Researcher: The target is a DUF1492 domain-containing protein.

Target sequence: MTVKEFLRSVREQDRLLRAYEQELEDLRRRAYNISSPKLGDKIQSNHLATLDEIVDKLDSQIEKVNAAWDELIDKRDQAKALIDSVDDKSGRCVLYRYYILIQTWEQIAVDMNYTIRWVYKLHGRSLQILEKEFTKIHYNSL

Starting binder sequence: MFLEKAKKEILEVVNEFKKKGKPEKALVFIEYDEDGEKYIIEIVIKRKGGKIILKIGFRSDSDSIEKYEEFKKFVKEIQKIVNQ

Here is the predicted structure of the unmutated complex.
């Protein structure tokens, strides 16, 4: 896995997490209203067969969301360590905004007061620096 | 903060579930509004082999890694109390 492929995977993991969270929200809406903290009104007895199916789906989806968070945190920690090794502050900032903060190129250009073309150039140069430094290092996805 | 308040309510929910002996599964949503931000805790409670199995989910209006890490520690604490 190249450095560029690894950094792209951080953005991909963030998108996956957001999709899983959206599905969890949809399942929650199907199950019940957002409820008060009192328990008694939410426990059902012998009519849980259909509810069991939704409970099992929510159980599974909560697990998927939590696992996706754990993966994102791990990937972000590794990505931050890589990006922090870039000596050029402007290039480091572009990498951080794009891969950690998940900003668009347009937003990065606005926030840094650069042209979008200059942002692309900083990105490309900074990746080349990282690829050169880390050609002998292998990153495994978990 | 709201996690301490949530801890009390979750433990009350679990204790009521234990006392009733039915149903075999429960789904509970707890909502908090703190400083203009909504928090939702999703709780799935099951009975298995005389034990209580909890799955706890967390949502807020503004998700962050810091909130999720705090939530993970909170869930571990709850799991420890519930099963011992």
């Amino acid at each position: 896995m190249t450095v560029k492929e690894f950094l792209r995977s951080v953005r991909e993991q963030d998108r996956l997490l957001r999709a899983y969270e959206q599905e969890l929200e949809d399942l929650r809406r199907r199950a019940y209203n957002i409820s008060s903290p009192k328990l008694g009104d939410k426990i059902q007895s012998n009519h849980l067969a259909t509810l069991d199916e939704i409970v099992d789906k929510l159980d599974s989806q909560i697990e998927k969301v939590n696992a996706a968070w754990d993966e994102l945190i791990d990937k972000r920690d590794q990505a931050k360590a890589l990006i922090d090794s870039v000596d050029d502050k402007s290039g480091r900032c572009v990498l951080y905004r794009y891969y950690i903060l998940i900003q668009t190129w347009e937003q990065i250009a606005v926030d840094m007061n650069y042209t979008i073309r200059w942002v692309y150039k900083l990105h490309g140069r900074s990746l080349q620096i990282l690829e050169k430094e880390f050609t002998k290092i292998h990153y495994n996805s978990l | 903060m709201f996690l301490e308040k949530a801890k009390k309510e979750i433990l009350e929910v679990v204790n009521e579930f234990k006392k009733k002996g039915k149903p075999e599964k429960a789904l509970v949503f707890i909502e908090y509004d703190e400083d203009g931000e909504k928090y939702i805790i999703e709780i799935v409670i099951k009975r298995k082999g005389g034990k209580i199995i909890l799955k706890i989910g967390f949502r807020s209006d503004s998700d962050s890694i810091e909130k999720y890490e705090e939530f993970k520690k909170f869930v571990k604490e709850i799991q420890k109390i519930v099963n011992q």

All structures and binding effects here are computed, not measured.

The first step edits the binder with p.Phe17Trp/p.Lys25Met. Is the predicted effect on affinity positive, negative, or null?

Modeller: Negative, so the starting design remains the baseline. Phe17, in helix 1, has no steady target contact, while Lys25, on strand 1, rests against target Val55 and forms a salt bridge with Asp56. Methionine cannot make that bridge, which may matter, but the variant has no reliable pose and either edit could be responsible.

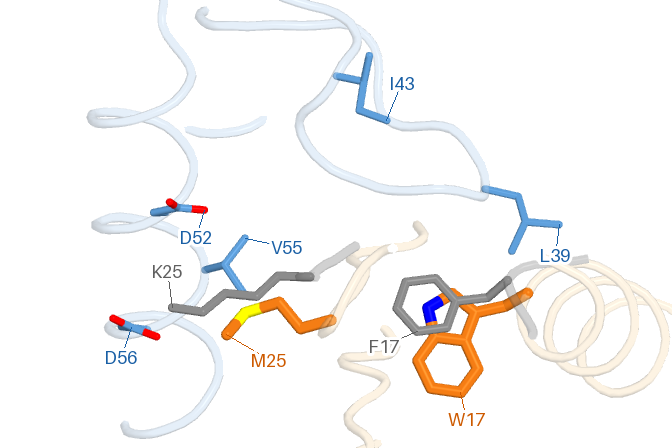
The p.Phe17Trp/p.Lys25Met sites with target Leu39, Ile43, Asp52, Val55 and Asp56, showing old side chains in gray, new ones in orange and target residues in blue. Throughout, dashed lines are the polar contacts of just the one model drawn; a bond that most other predictions lack is treated as absent in the text.

Researcher: Does p.Leu27Asp make the modelled association less stable?

Modeller: Yes, much less stable, and we keep the baseline. Leu27, on strand 1, lies against target Val55 and Leu58. Burying a carboxylate on that hydrophobic patch is probably costly, and the variant cannot be placed with confidence.

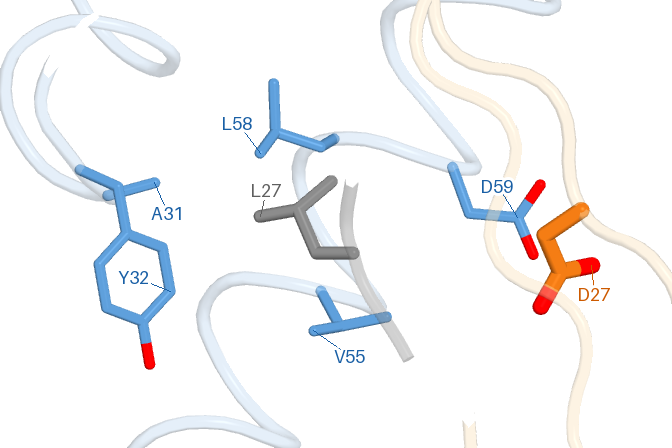
The p.Leu27Asp variant laid onto the earlier pose, near target Val55 and Leu58.

Researcher: Is p.Val13Met/p.Phe17Leu predicted to bind more strongly than the baseline, or more weakly?

Modeller: Neither; it is predicted to bind equivalently and is not kept. These helix 1 positions lack steady target contacts before and after. Binder Lys55 gains some packing with target Glu63, to no evident benefit.

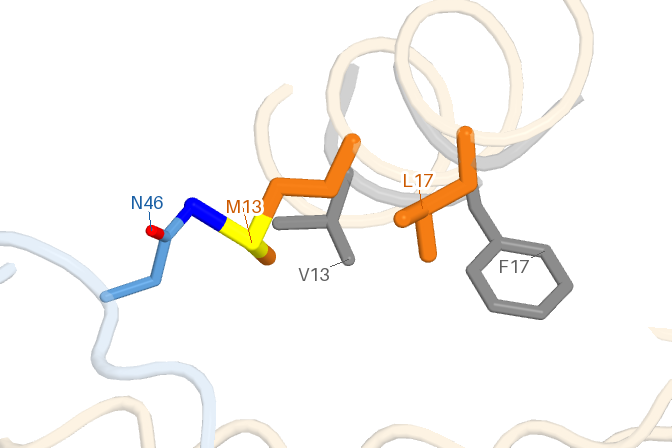
The p.Val13Met/p.Phe17Leu sites with target Asn46, the old binder laid onto the new pose.

Researcher: What is the computed effect of p.Gly57Ala/p.Ile65Val on affinity?

Modeller: Positive, and this becomes the baseline. On strand 3, Gly57 only grazes target Ile62, whereas alanine's methyl group settles against it. In helix 2, Val65 keeps isoleucine's contacts with target Ile73 and Arg76 but loses Trp69.

The pose also shifts. Binder Val44 reaches target Leu58, binder Lys55 leaves Ile62, and binder Glu42 meets Leu24 while nearing the like-charged Glu25. A closer hydrophobic fit may explain the gain, though neither edit can be credited alone.

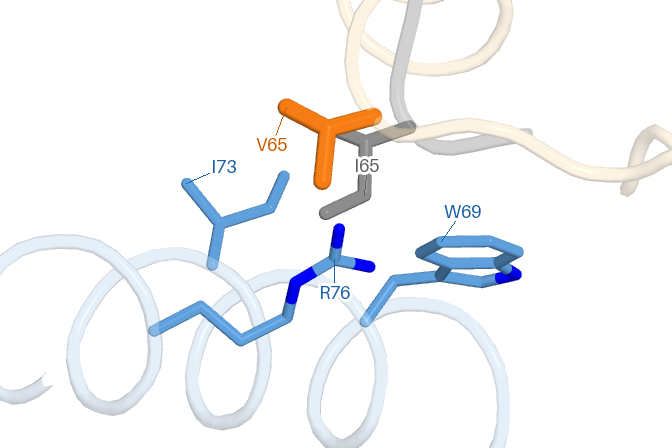
The p.Ile65Val site with target Trp69, Ile73 and Arg76.

Researcher: Is association expected to be less stable with p.Leu27Tyr/p.Lys55Arg?

Modeller: Yes, far less, so both edits are dropped. Tyrosine puts a bulky ring where Leu27 meets target Val55 and Leu58. Arginine replaces the strand 3 lysine that bridges target Asp59 and Glu63, keeping the charge but changing the shape. No dependable pose emerges, and this step cannot separate the two.

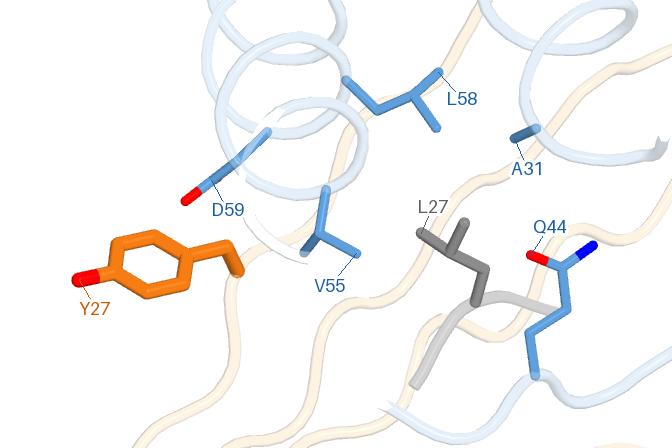
The p.Leu27Tyr edit laid onto the earlier pose, near target Val55, Leu58 and Asp59.

Researcher: Which better describes p.Ala57Thr/p.Lys72Ile in the predictions: a stronger binder or a weaker one?

Modeller: A much weaker one, with no trustworthy pose, so the baseline stands. Threonine adds a branched, polar group where Ala57 touches target Ile62, and isoleucine removes the salt bridge from Lys72, in helix 2, to target Asp70. Crowding, the lost charge or both could be the cause.

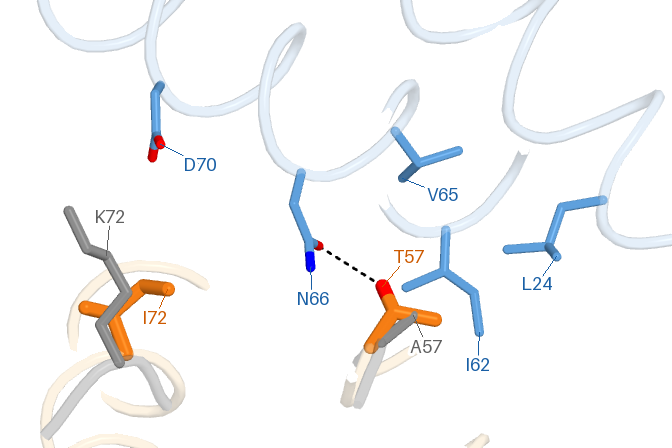
The p.Ala57Thr/p.Lys72Ile sites with target Ile62, Asn66 and Asp70.

Researcher: For p.Ala26Ile/p.Lys46Leu, is the modelled effect on affinity positive, negative, or null?

Modeller: Strongly negative, and neither is retained. Ala26, on strand 1, just brushes target Ile43. Lys46, on strand 2, lies along target Asp59 and pairs with its charge, which leucine cannot do. That is a plausible cost, but the variant's placement is uncertain and the larger residue at 26 may contribute.

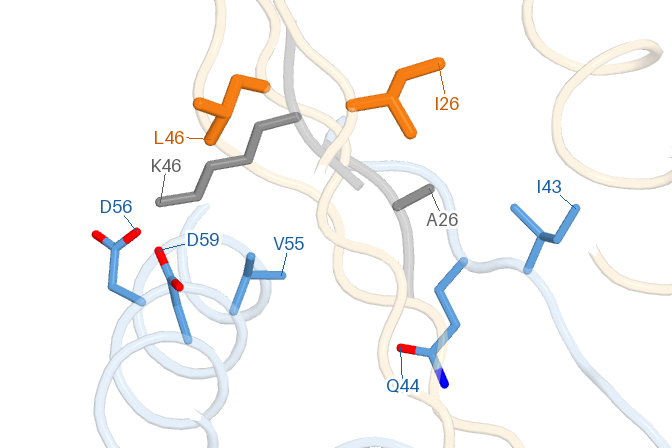
The p.Ala26Ile/p.Lys46Leu variant laid onto the earlier pose, near target Ile43, Asp56 and Asp59.

Researcher: Does p.Lys46Phe/p.Lys55Arg destabilize the predicted association?

Modeller: Yes, greatly, and we stay with the baseline. Both binder lysines form salt bridges with target Asp59, and Lys55 also reaches Glu63. A phenyl ring offers these acids no counter-charge, but with arginine introduced too and no clear pose, its share of the loss is unknown.

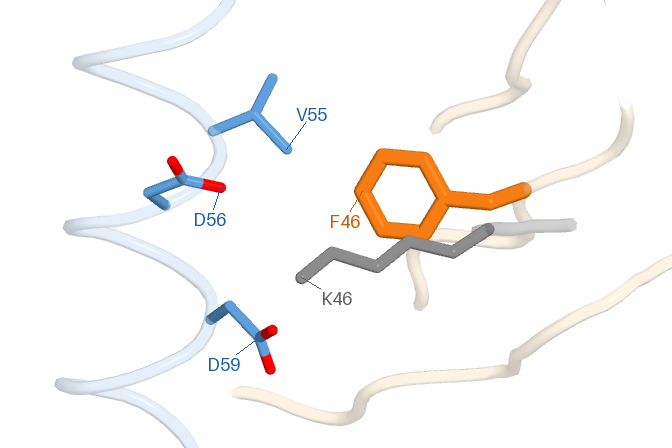
The p.Lys46Phe edit laid onto the earlier pose, near target Val55, Asp56 and Asp59.

Researcher: Is p.Phe29Leu expected to be a stronger binder or a weaker one?

Modeller: Neither; predicted binding is about equal, and phenylalanine stays. From strand 1, its ring covers target Arg28, Ala31 and Tyr32. Leucine keeps only Tyr32, adding a backbone hydrogen bond to it. As the pose shifts, binder Leu27 also reaches Tyr32, binder Glu31 loses a salt bridge to Arg28, and binder Glu42 moves away from Glu25. The gains and losses seem to cancel.

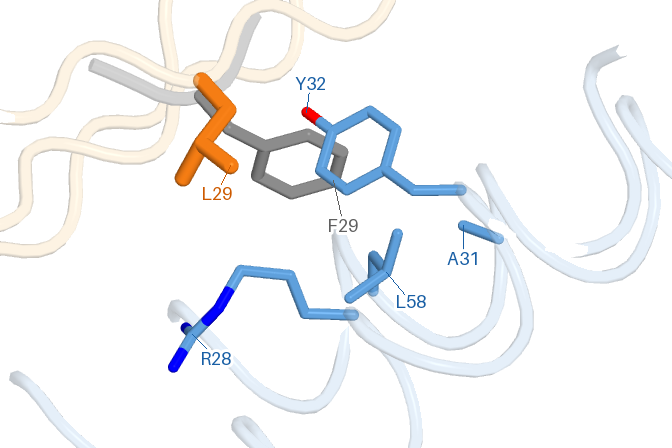
The p.Phe29Leu site with target Arg28, Ala31, Tyr32 and Leu58.

Researcher: What effect is p.Ile40Asp/p.Lys55Arg predicted to have on affinity?

Modeller: A large negative one, so it is set aside. Ile40, on strand 2, only skims target Arg28. Aspartate could in principle pair with that arginine, but there is no credible pose to show it. The accompanying change at Lys55, beside target Asp59 and Glu63, prevents a verdict on aspartate itself.

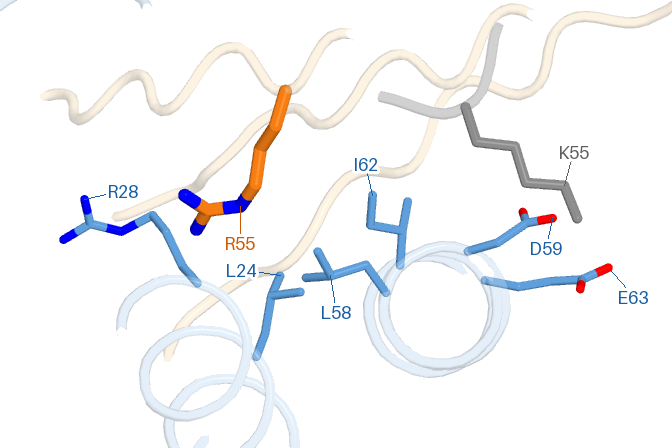
The p.Lys55Arg edit laid onto the earlier pose, near target Asp59, Ile62 and Glu63.

Researcher: Does p.Glu42Asp make the computed association less stable?

Modeller: No, it becomes more stable, and this is the new baseline. Glu42, on strand 2, touches target Leu24 and Arg28 and forms a salt bridge with Arg28, but sits close to Glu25. The shorter aspartate gives up the packing and keeps the bridge without approaching Glu25. Relief of charge repulsion is the likely benefit.

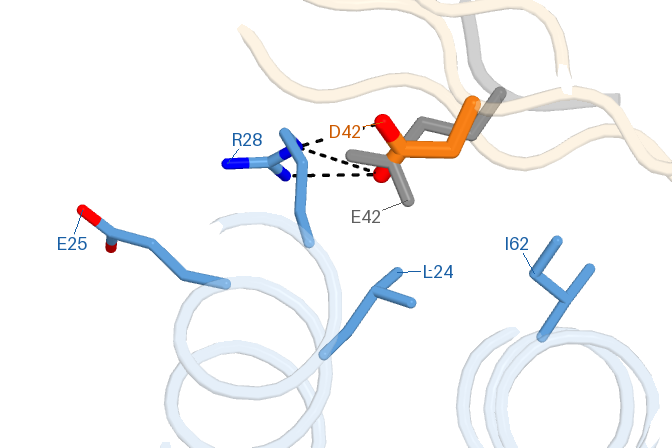
The p.Glu42Asp site with target Leu24, Glu25 and Arg28.

Researcher: Would p.Asp42Glu/p.Val65Phe bind more strongly or more weakly in the predictions?

Modeller: More weakly, so Asp42 and Val65 remain. Glutamate regains its packing along with its proximity to target Glu25. Phe65 adds target Trp69 and Leu72 to valine's contacts with Ile73 and Arg76, while binder Arg59 loses touch with Glu21. The previous step suggests that glutamate accounts for at least part of the drop, and the ring's extra contacts do not make up for it.

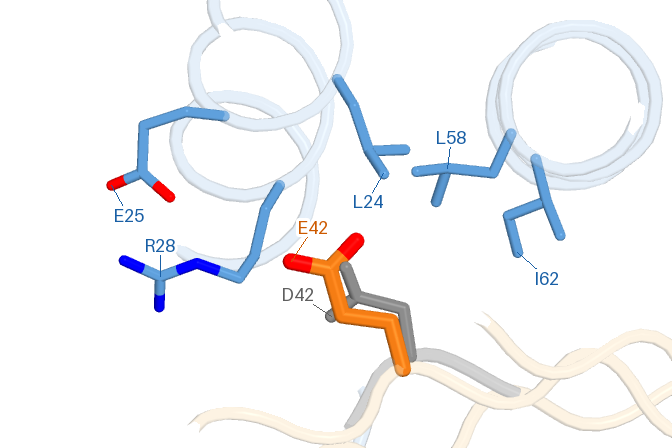
The p.Asp42Glu site with target Leu24, Glu25 and Arg28.

Researcher: Is the expected effect of p.Glu9Phe/p.Val13Gln on affinity positive, negative, or null?

Modeller: Very negative, and the baseline is unchanged. Both sit in helix 1. Glu9 has no steady target contact, but in this baseline Val13 nestles against Leu39 and Ile43 in a target loop. Polar glutamine may suit them poorly, or phenylalanine may disturb the binder itself. The variant's pose is too uncertain to tell.

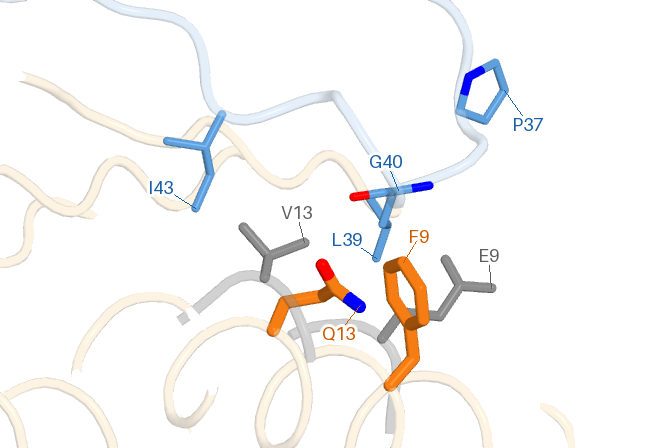
The p.Glu9Phe/p.Val13Gln variant laid onto the earlier pose, near target Leu39, Gly40 and Ile43.

Researcher: Is the modelled association less stable with p.Lys51Glu?

Modeller: Yes, far less, with no convincing pose, so lysine stays. Lys51, on strand 3, makes no steady target contact, so direct contacts do not explain this. One possibility is that the reversed charge is repelled at a distance by target Asp52, Asp56 and Asp59.

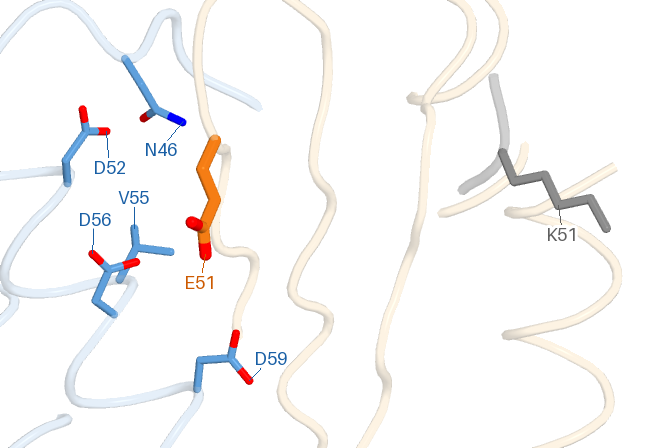
The p.Lys51Glu variant laid onto the earlier pose, with target Asp52, Asp56 and Asp59.

Researcher: Is p.Lys55Arg alone predicted to give a stronger binder or a weaker one?

Modeller: A far weaker one, and it is discarded. In this baseline, Lys55 lies against target Asp59 and Ile62 and bridges Asp59 and Glu63. With arginine, no reliable pose is found, perhaps because its broad guanidinium group fits poorly where lysine's slimmer tip sits. This edit could explain the losses in all the earlier pairs containing it, so those say little about their other edits.

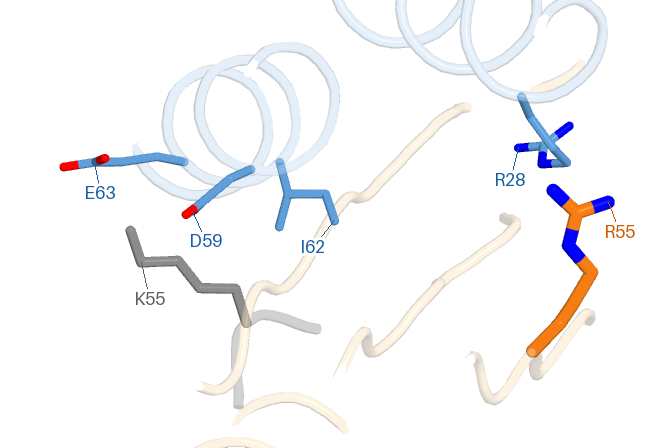
The p.Lys55Arg variant laid onto the earlier pose, near target Asp59, Ile62 and Glu63.

Researcher: How does p.Leu27Ala/p.Asp63Arg affect predicted affinity?

Modeller: Positively, and both edits enter the baseline. Asp63, in a binder loop, touches target Trp69 and bridges Arg18 but sits near Glu21. Arginine trades those contacts for salt bridges with Asp14 and Glu21, while lying against the like-charged Arg18.

Ala27 retains only a light touch on target Val55 and Leu58. Elsewhere, binder Val44 gains contact with Val55, Lys25 with Asp52, and Asp42 with Leu24. Better charge pairing is a plausible cause, though neither edit is isolated. Since alanine is tolerated at 27, the earlier loss with aspartate probably reflects charge more than reduced size.

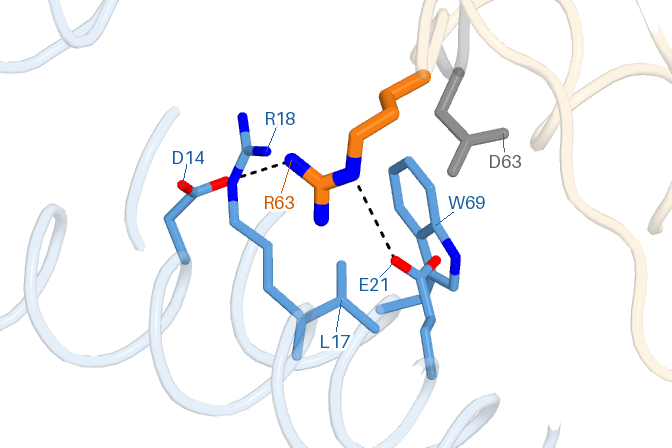
The p.Asp63Arg site with target Asp14, Arg18, Glu21 and Trp69.

Researcher: Does p.Val14Ile make the computed association less stable?

Modeller: No, stability is about the same, and valine is retained. Neither side chain makes steady contact with the target from this helix 1 position, so the extra carbon seems to have nothing to engage.

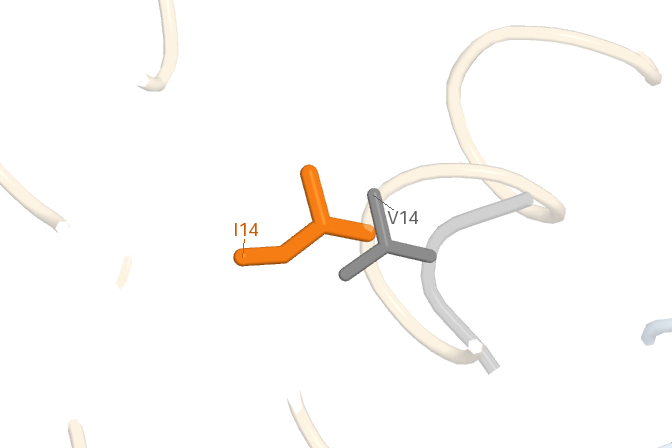
The p.Val14Ile site, with no target residue close enough to be drawn.

Researcher: Is p.Lys20Gln expected to bind more strongly or more weakly?

Modeller: Neither; it is predicted to bind equivalently, so the baseline holds. Lys20, in helix 1, only grazes target Gly40, and glutamine has no steady contact. So faint an interaction apparently contributes little.

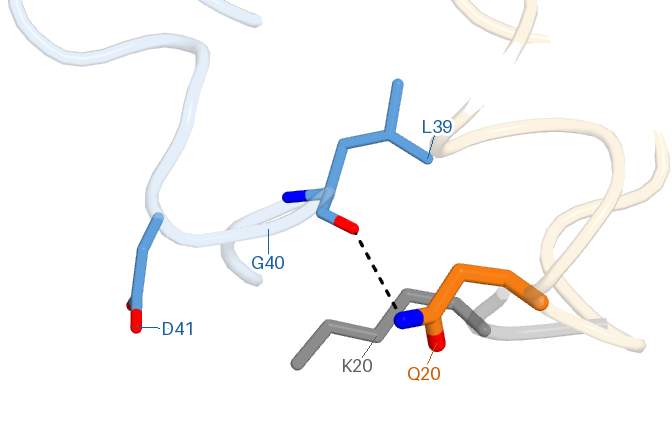
The p.Lys20Gln site with target Leu39, Gly40 and Asp41.

Researcher: Which design is best overall?

Modeller: The one carrying p.Leu27Ala/p.Glu42Asp/p.Gly57Ala/p.Asp63Arg/p.Ile65Val. It is predicted to bind far better than the start, with a confidently modelled interface.

Final binder sequence: MFLEKAKKEILEVVNEFKKKGKPEKAAVFIEYDEDGEKYIIDIVIKRKGGKIILKIAFRSDSRSVEKYEEFKKFVKEIQKIVNQ

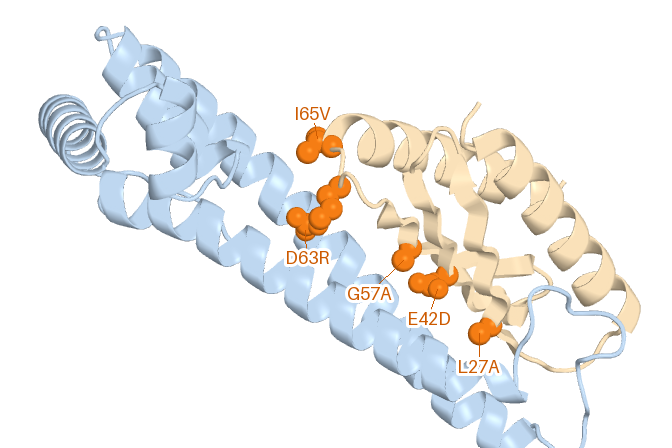
The whole final complex, with the target pale blue, the binder pale orange and side chains that differ from the start as orange spheres.

Researcher: What does this target want from a binder?

Modeller: The predictions favor positive charges facing its acidic helical surface. Binder Lys25 pairs with target Asp56, Lys46 with Asp59, Lys55 with Asp59 and Glu63, Lys72 with Asp70, and Arg63 with Asp14 and Glu21. The evidence is clearest at 55, where even arginine is disfavored; the others were changed only in pairs. At 42, they favor a short acid that reaches target Arg28 while avoiding Glu25.

Between the charges, they favor modest hydrophobic side chains: binder Val44 against target Val55 and Leu58, Ala57 against Ile62, and Val65 against Ile73 and Arg76. Binder Phe29 covers target Arg28, Ala31 and Tyr32, although leucine does about as well. Binder Tyr68 meets target Trp69 and Ile73 and hydrogen-bonds to the Asn66 backbone, but was never varied.

They argue against acids at binder positions 27 and 51 and, less firmly, against replacing interface lysines with hydrophobic residues or putting a polar group at 13 or 57. Mild substitutions at the edge of the interface offer little predicted gain.